# Side-chain requirements for an antibody Fv against ribosomal protein uL24

A surface on which charged and nonpolar side chains lie close together poses a chemical problem: a binder must cover the nonpolar groups without stripping water from charges that it cannot pair. The strands and loops of the site examined here formed such a surface. The target was bacterial large ribosomal subunit protein uL24, and the binder was an antibody Fv. All structures and outcomes were computed, and none was tested by experiment.

Target sequence: MAARIRRGDRVEVISGANKGQRGEVTRVFPDAQRAIVQGVNRVTKHTKPRGMGQPGGIVQEEAAIHLSNLALIDPKTDKRTRVSFRVLDNGSKVRVARATGNLIEG

Starting binder: VH: DVQLQESGPGLVKPSQSLSLTCSVTGYSITSSDDWNWIRQFPGNKLEWMGYIYAFGIVEYNPSLKNRVSITRDTSKNQFFLKLNSVTAEDTARYYCTRRRYYDEYWGQGTLVTVSA VL: DIVMTQSQKFMSTSVGDRVSITCKASQNAGKSVAWYQQKPGQSPKLLIYSASNRNTGVPDRFTGSGSGTDFTLTINNMKSEDLADYFCQQDYDSTQTFGAGTKLELK

Structure prediction before any mutation:
């Protein structure tokens, strides 16, 4: 199946602790079925000292969210949308917002 | 300074497993970076094998997915490559790398020969 | 997989020349293309990331350009230390693939 969620997409979290939050997908992990969404699912990590000149510290990062918890936002309507696929002549798949027929580029 | 160093056996028999260690100094492998294994064949062709990422997320080259595994030991700041069922076609120089777009590091590479 | 093709395996050049190495992706790679330099006995070194951004410490005579399927690494004012193998690499779809390389040789 072609990817429903791709890097660069605007998405909304539809379940879990981050439900309702929106952001841009900065990275997708196809094998893990997870993605990083900018500004969403932020976690605090304590880094250990490593070698000379690298002290430990506190770092904020976005942890990956499972794709099943994400819905794509149609850029034309700014609403969550289900996605259909259309195969182009060159073999690539394009995403179409199911309710409107809008192309979802990416 | 961040340094990566590969180690492991230089000779592996066909059908056995190849196991390599990447020892990392100067930076934590728990960071949000790609900790990769990349190999270079005779004739200089480069092939990405996979990476391990924050929280232990792994991604593999689809052509190797059923033979490769990448794991880590965060207490030793090391990550590992295991490649099963090797053949002579797996003879290559194996690199571990840290990919961070603007601040990327490569180990020196270790030659692994698969021969009976 | 996105196949990265470097059509020229060898290029003859002289010190002071402007050299352009091309790389073509089999499908859209956006700007997610890197260029690597490798000298004999050394590991590859990142020169350019995201199609056009120079890595730390890379001289400004190296420039990268392109997006989509056509990418170019240009070396202005070629120097003898620039004789090496050059590889393009994409990571657009979370897999990484490399071109076969282009070796710069002195005329």

Binder residues are marked HC (heavy chain) or LC (light chain) and numbered sequentially along each chain, not by an antibody convention. Residues without a chain label belong to the target. Each mutant was built from, and compared with, the best design up to that point, termed the reference. The first reference was the starting binder, for which no reliable binding orientation was predicted.

## 1. LC position 92

The mutant carrying Y to D at LC position 92, in CDR-L3, was predicted to perform about as well as the reference. The aspartate made no persistent contact with the target, so exchanging a ring for a negative charge brought no evident benefit. The reference was retained.

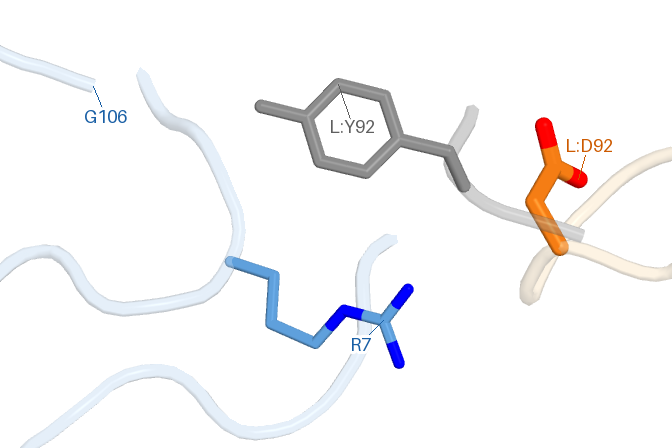
Y to D at LC position 92 is shown with target R7 and G106, with the old side chain in gray, the new one in orange and target residues in blue. In every panel, a dashed line is a polar contact in that particular model; the text follows the consensus of the predictions, so the two can differ.

## 2. HC position 53

When Y to L was introduced at HC position 53, in CDR-H2, the modelled complex was weaker. Leucine kept the hydrophobic character but lacked the ring and hydroxyl. Neither design docked reliably, so no contact could explain the decline, and the replacement was dropped.

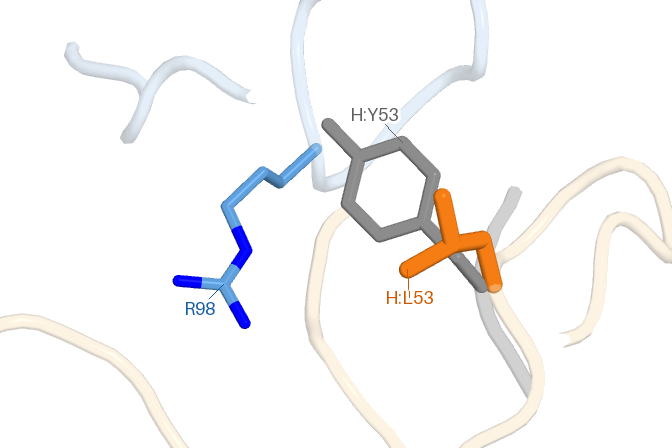
Y to L at HC position 53 is shown with target R98, with the old binder superimposed on the new pose.

## 3. HC positions 32 and 99, LC position 95

With S to A at HC position 32 (CDR-H1), R to K at HC position 99 (CDR-H3) and T to P at LC position 95 (CDR-L3), predicted binding was impaired. The replacements removed hydroxyls, changed a cationic group and constrained a loop backbone. The orientation remained uncertain, and their effects could not be separated. None was kept.

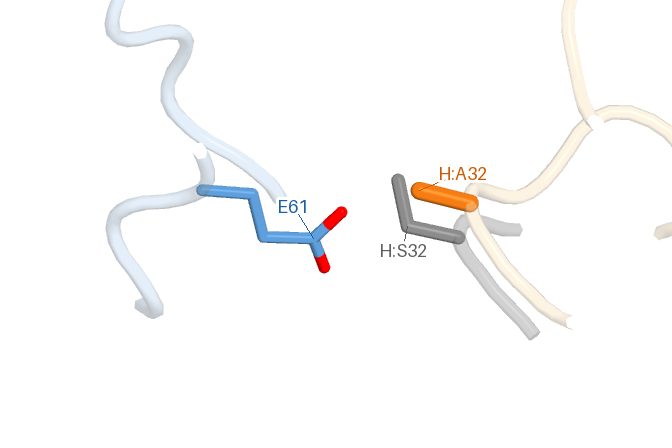
S to A at HC position 32 is shown with target E61, with the old binder superimposed on the new pose.

## 4. HC position 53, LC positions 32 and 91

The next change combined Y to A at HC position 53, S to R at LC position 32 (CDR-L1) and D to N at LC position 91 (CDR-L3), and the computed hold on the target loosened. The heavy chain lost a ring while the light chain became more positive. Without a credible complex the cause stayed unknown, and the reference stood.

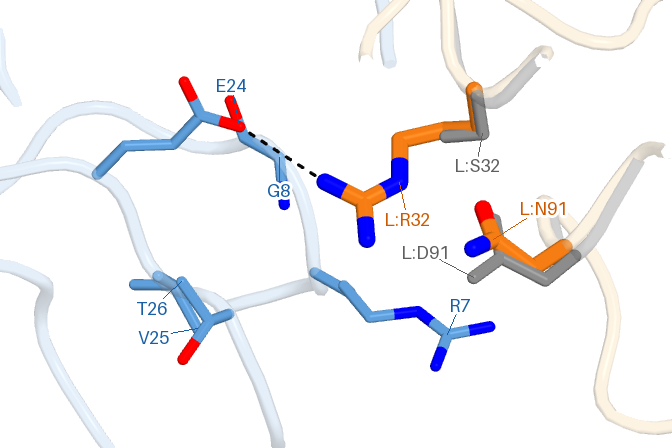
S to R at LC position 32 and D to N at LC position 91 are shown with target R7, G8, E24, V25 and T26, with the old binder superimposed on the new pose.

## 5. HC positions 32 and 100, LC position 94

On making S to A at HC position 32, R to H at HC position 100 (CDR-H3) and S to I at LC position 94 (CDR-L3), predicted binding went down. The mutant gave up hydroxyls and a dependable positive charge, and again found no settled orientation. No individual cause could be identified, and it was discarded.

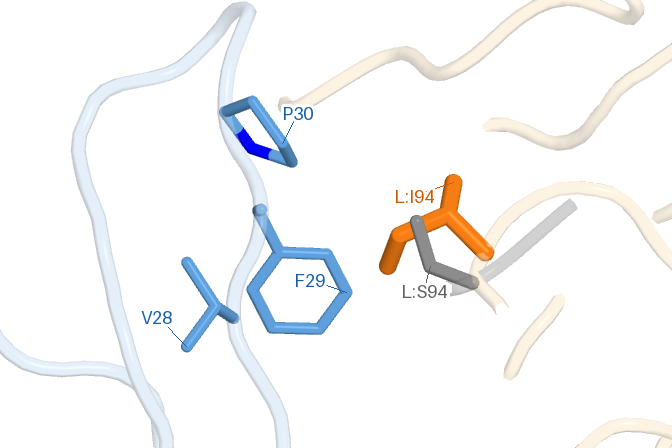
S to I at LC position 94 is shown with target V28, F29 and P30.

## 6. HC position 32

Against the target, the mutant with S to F at HC position 32 was predicted to outperform the reference. A defined complex now emerged, in which the phenyl ring lay against V43, E61 and A63. The ring probably covered nonpolar surface, including the aliphatic part of the glutamate, that serine was too short to reach. This mutant became the reference.

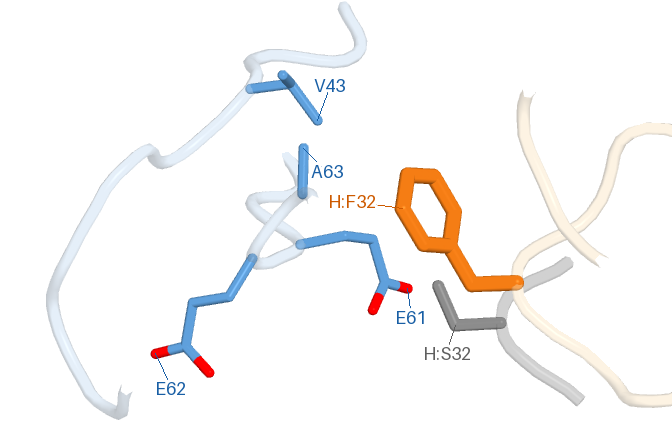
S to F at HC position 32 is shown with target V43, E61, E62 and A63.

## 7. HC position 51

When Y to I was introduced at HC position 51, in CDR-H2, the modelled complex was far weaker. The tyrosine had hydrogen-bonded to R27 and rested against F29, whereas the mutant no longer docked reliably. Isoleucine removed ring and hydroxyl together, so this comparison could not show which mattered. The tyrosine was retained.

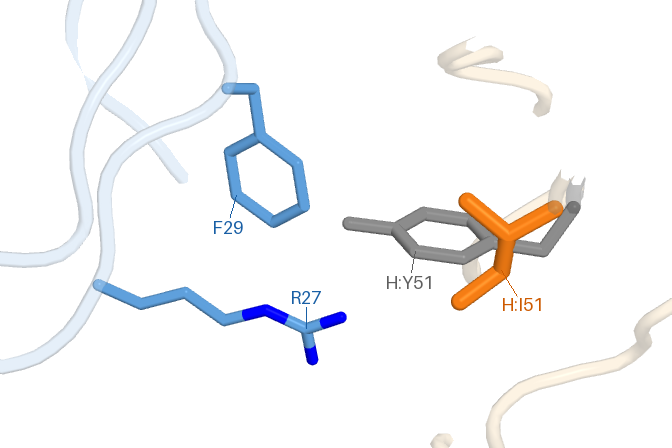
Y to I at HC position 51 is shown with target R27 and F29, with the mutant superimposed on the earlier pose.

## 8. HC positions 32, 53 and 58

With F to H at HC position 32, Y to P at HC position 53 and V to A at HC position 58 (CDR-H2), predicted binding was severely impaired. In the reference, HC F32 had covered V43, E61 and A63, HC Y53 had lain against F29 and I36, and HC V58 had only grazed D31 and A32. The mutant lost its defined orientation and was rejected. Disturbing both aromatic contacts was a plausible cause, although no replacement was isolated.

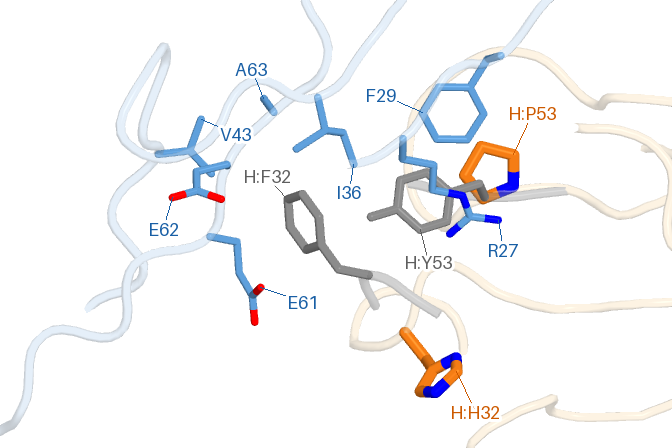
F to H at HC position 32 and Y to P at HC position 53 are shown with target residues including F29, I36, V43 and E61, with the mutant superimposed on the earlier pose.

## 9. HC position 53

The replacement Y to L at HC position 53 was repeated in the current reference, and the computed hold on the target became much looser. The tyrosine's packing against F29 and I36 gave way to an uncertain orientation. Because leucine had fared worse in both backgrounds, hydrophobicity alone appeared insufficient, and the site probably needed the reach or flat face of the ring. The reference was unchanged.

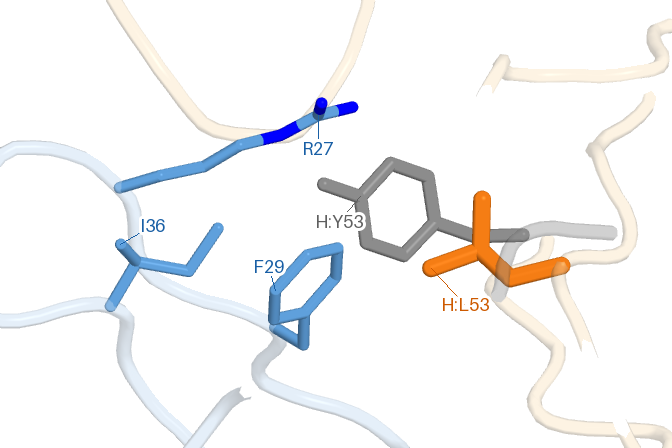
Y to L at HC position 53 is shown with target R27, F29 and I36, with the mutant superimposed on the earlier pose.

## 10. HC positions 53, 59 and 101

On making Y to E at HC position 53, E to L at HC position 59 (CDR-H2) and Y to V at HC position 101 (CDR-H3), predicted binding fell sharply. HC E59 had packed along F29, P30 and D31 and hydrogen-bonded to the backbone of D31 and A32, despite the like charge of D31. HC Y101 had made no lasting contact.

The mutant had no reliable orientation and was discarded. Leucine could not form the glutamate's hydrogen bonds, and a carboxylate was probably ill suited to F29 and I36, but the contributions could not be apportioned.

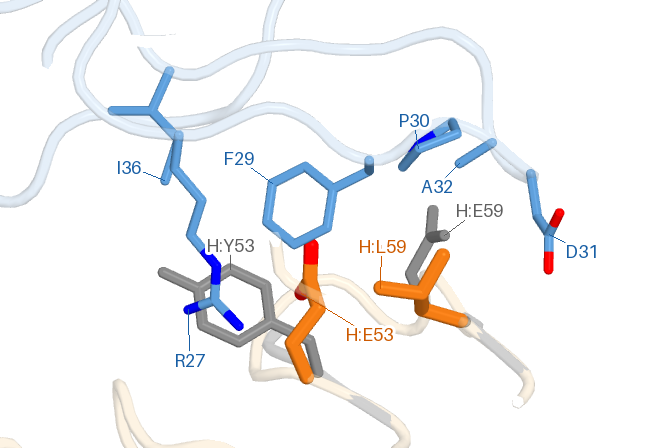
E to L at HC position 59 and Y to E at HC position 53 are shown with target residues including F29, P30, D31, A32 and I36, with the mutant superimposed on the earlier pose.

## 11. HC position 51

The mutant with Y to F at HC position 51 was predicted to perform far better than the reference. The hydrogen bond to R27 disappeared, but the ring packed against both R27 and F29, and elsewhere HC R100 gained a salt bridge with E61.

Together with the isoleucine result, this suggested that the ring was the valuable feature. The hydroxyl may have cost more to bury than its hydrogen bond repaid, or prevented a closer fit. The mutant became the reference.

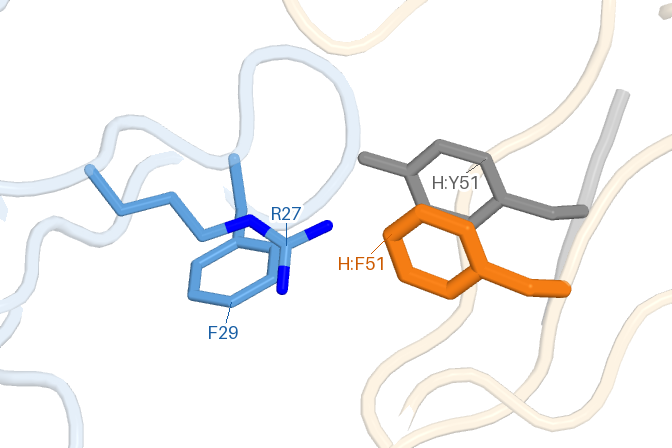
Y to F at HC position 51 is shown with target R27 and F29.

## 12. HC positions 58 and 60, LC position 92

When V to I at HC position 58, Y to Q at HC position 60 (CDR-H2) and Y to W at LC position 92 were introduced, the modelled complex was tighter. HC I58 still only brushed D31 and A32, and HC Q60 kept the backbone hydrogen bond to D31. LC W92, like the tyrosine, lay against R7 and hydrogen-bonded to it through its own backbone.

These unchanged contacts did not explain the gain. A broader ring might cover the arginine better, but this was not tested alone. All three replacements were carried forward.

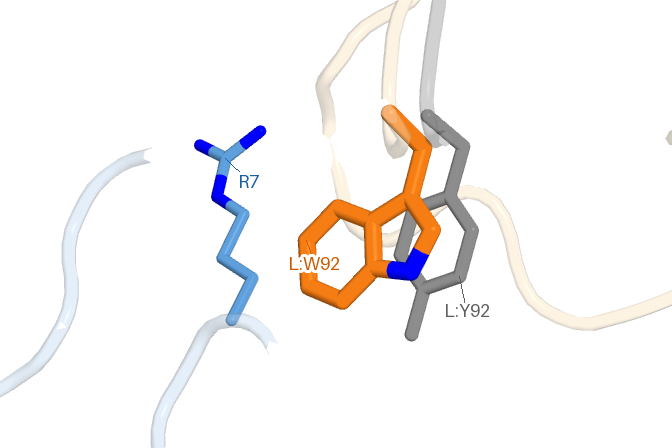
Y to W at LC position 92 is shown with target R7.

## 13. LC positions 30, 94 and 96

With G to R at LC position 30 (CDR-L1), S to T at LC position 94 and Q to A at LC position 96 (CDR-L3), predicted binding improved. LC T94 preserved the serine's hydrogen bond to the V28 backbone and added packing against P30, plausibly through its methyl group. LC R30 lightly touched G106, where glycine had made no stable contact, and neither residue at LC position 96 engaged the target persistently.

Meanwhile, R7 lost a hydrogen bond from LC S32 and gained one to the backbone of LC D91. No single replacement could be credited, and all three entered the reference.

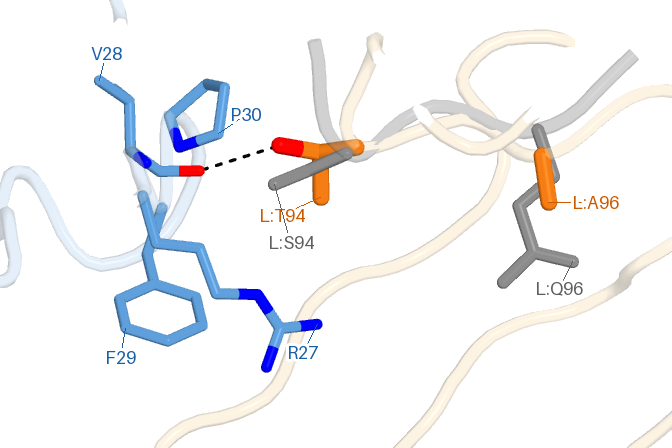
S to T at LC position 94 and Q to A at LC position 96 are shown with target R27, V28, F29 and P30.

## 14. HC position 34

The change was D to P at HC position 34, in CDR-H1, and the computed hold on the target loosened greatly. The aspartate had formed a salt bridge with R27, whereas the mutant had no dependable orientation. Proline removed the counter-charge and may also have distorted the backbone, so the loss could not be ascribed to charge alone. The aspartate was retained.

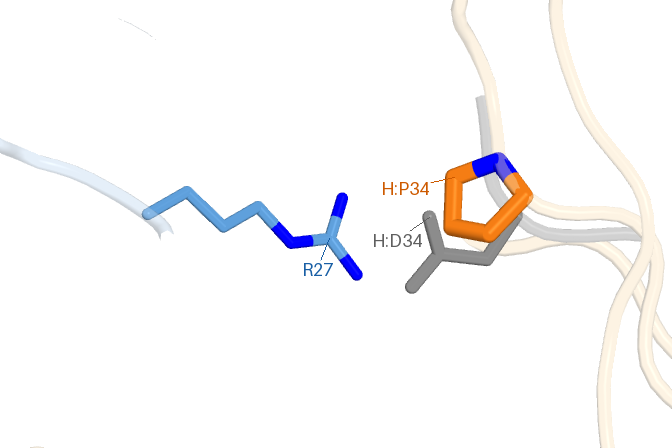
D to P at HC position 34 is shown with target R27, with the mutant superimposed on the earlier pose.

## 15. HC position 32

On making F to L at HC position 32, predicted binding went down. Phenylalanine had packed against V43 and E61, while leucine touched K45 and E61. The complex stayed defined, but the smaller, branched side chain had traded a nonpolar partner for a charged one, which probably suited it less well. The reference was kept.

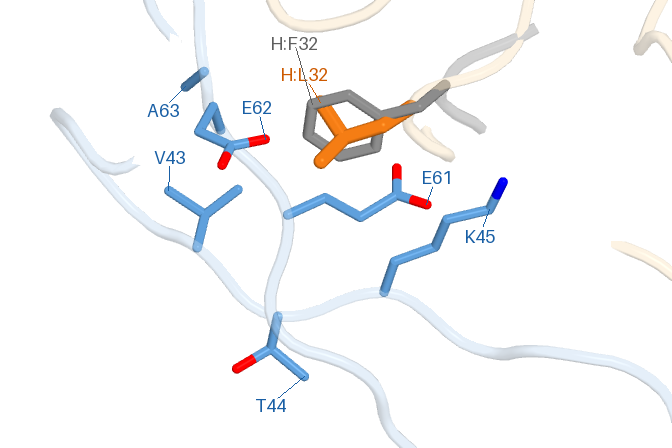
F to L at HC position 32 is shown with target V43, T44, K45, E61, E62 and A63.

## The resulting design and the requirements of the site

The best design overall was mutant 13, which had a confidently modelled interface and was predicted to bind far better than the starting binder. It differed from the start by HC F32, F51, I58 and Q60 and LC R30, W92, T94 and A96.

Final binder: VH: DVQLQESGPGLVKPSQSLSLTCSVTGYSITSFDDWNWIRQFPGNKLEWMGFIYAFGIIEQNPSLKNRVSITRDTSKNQFFLKLNSVTAEDTARYYCTRRRYYDEYWGQGTLVTVSA VL: DIVMTQSQKFMSTSVGDRVSITCKASQNARKSVAWYQQKPGQSPKLLIYSASNRNTGVPDRFTGSGSGTDFTLTINNMKSEDLADYFCQQDWDTTATFGAGTKLELK

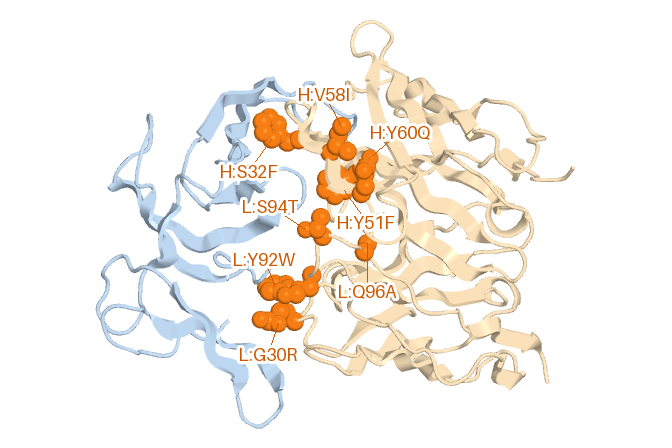
The whole final complex is shown with the target in pale blue, the binder in pale orange and the side chains that differ from the start as orange spheres.

The predictions favored aromatic side chains over the target's exposed nonpolar surface: HC F32 on V43 and E61, HC F51 on F29, and HC Y53 on F29 and I36. These preferences had the firmest support, since each was tested by single replacements. HC I57 extended the packing across F29, A32 and R34, but was never varied.

Around this core, the favored design paired HC D34 with R27 and HC R100 with E61. HC E59 and LC T94 supplied side chains able to hydrogen-bond to the target backbone at D31 and A32 and at V28, respectively. LC W92 offered a broad ring to R7, while the backbones of LC D91, LC W92 and HC Q60 provided further hydrogen bonds. The individual value of these contacts was less certain.

The predictions argued against leucine at HC positions 32 and 53, against isoleucine or a ring hydroxyl at HC position 51, and against proline at HC position 34. Overall, they favored flat rings on the nonpolar patches, complementary charges at R27 and E61, and hydrogen-bonding groups along the exposed backbone.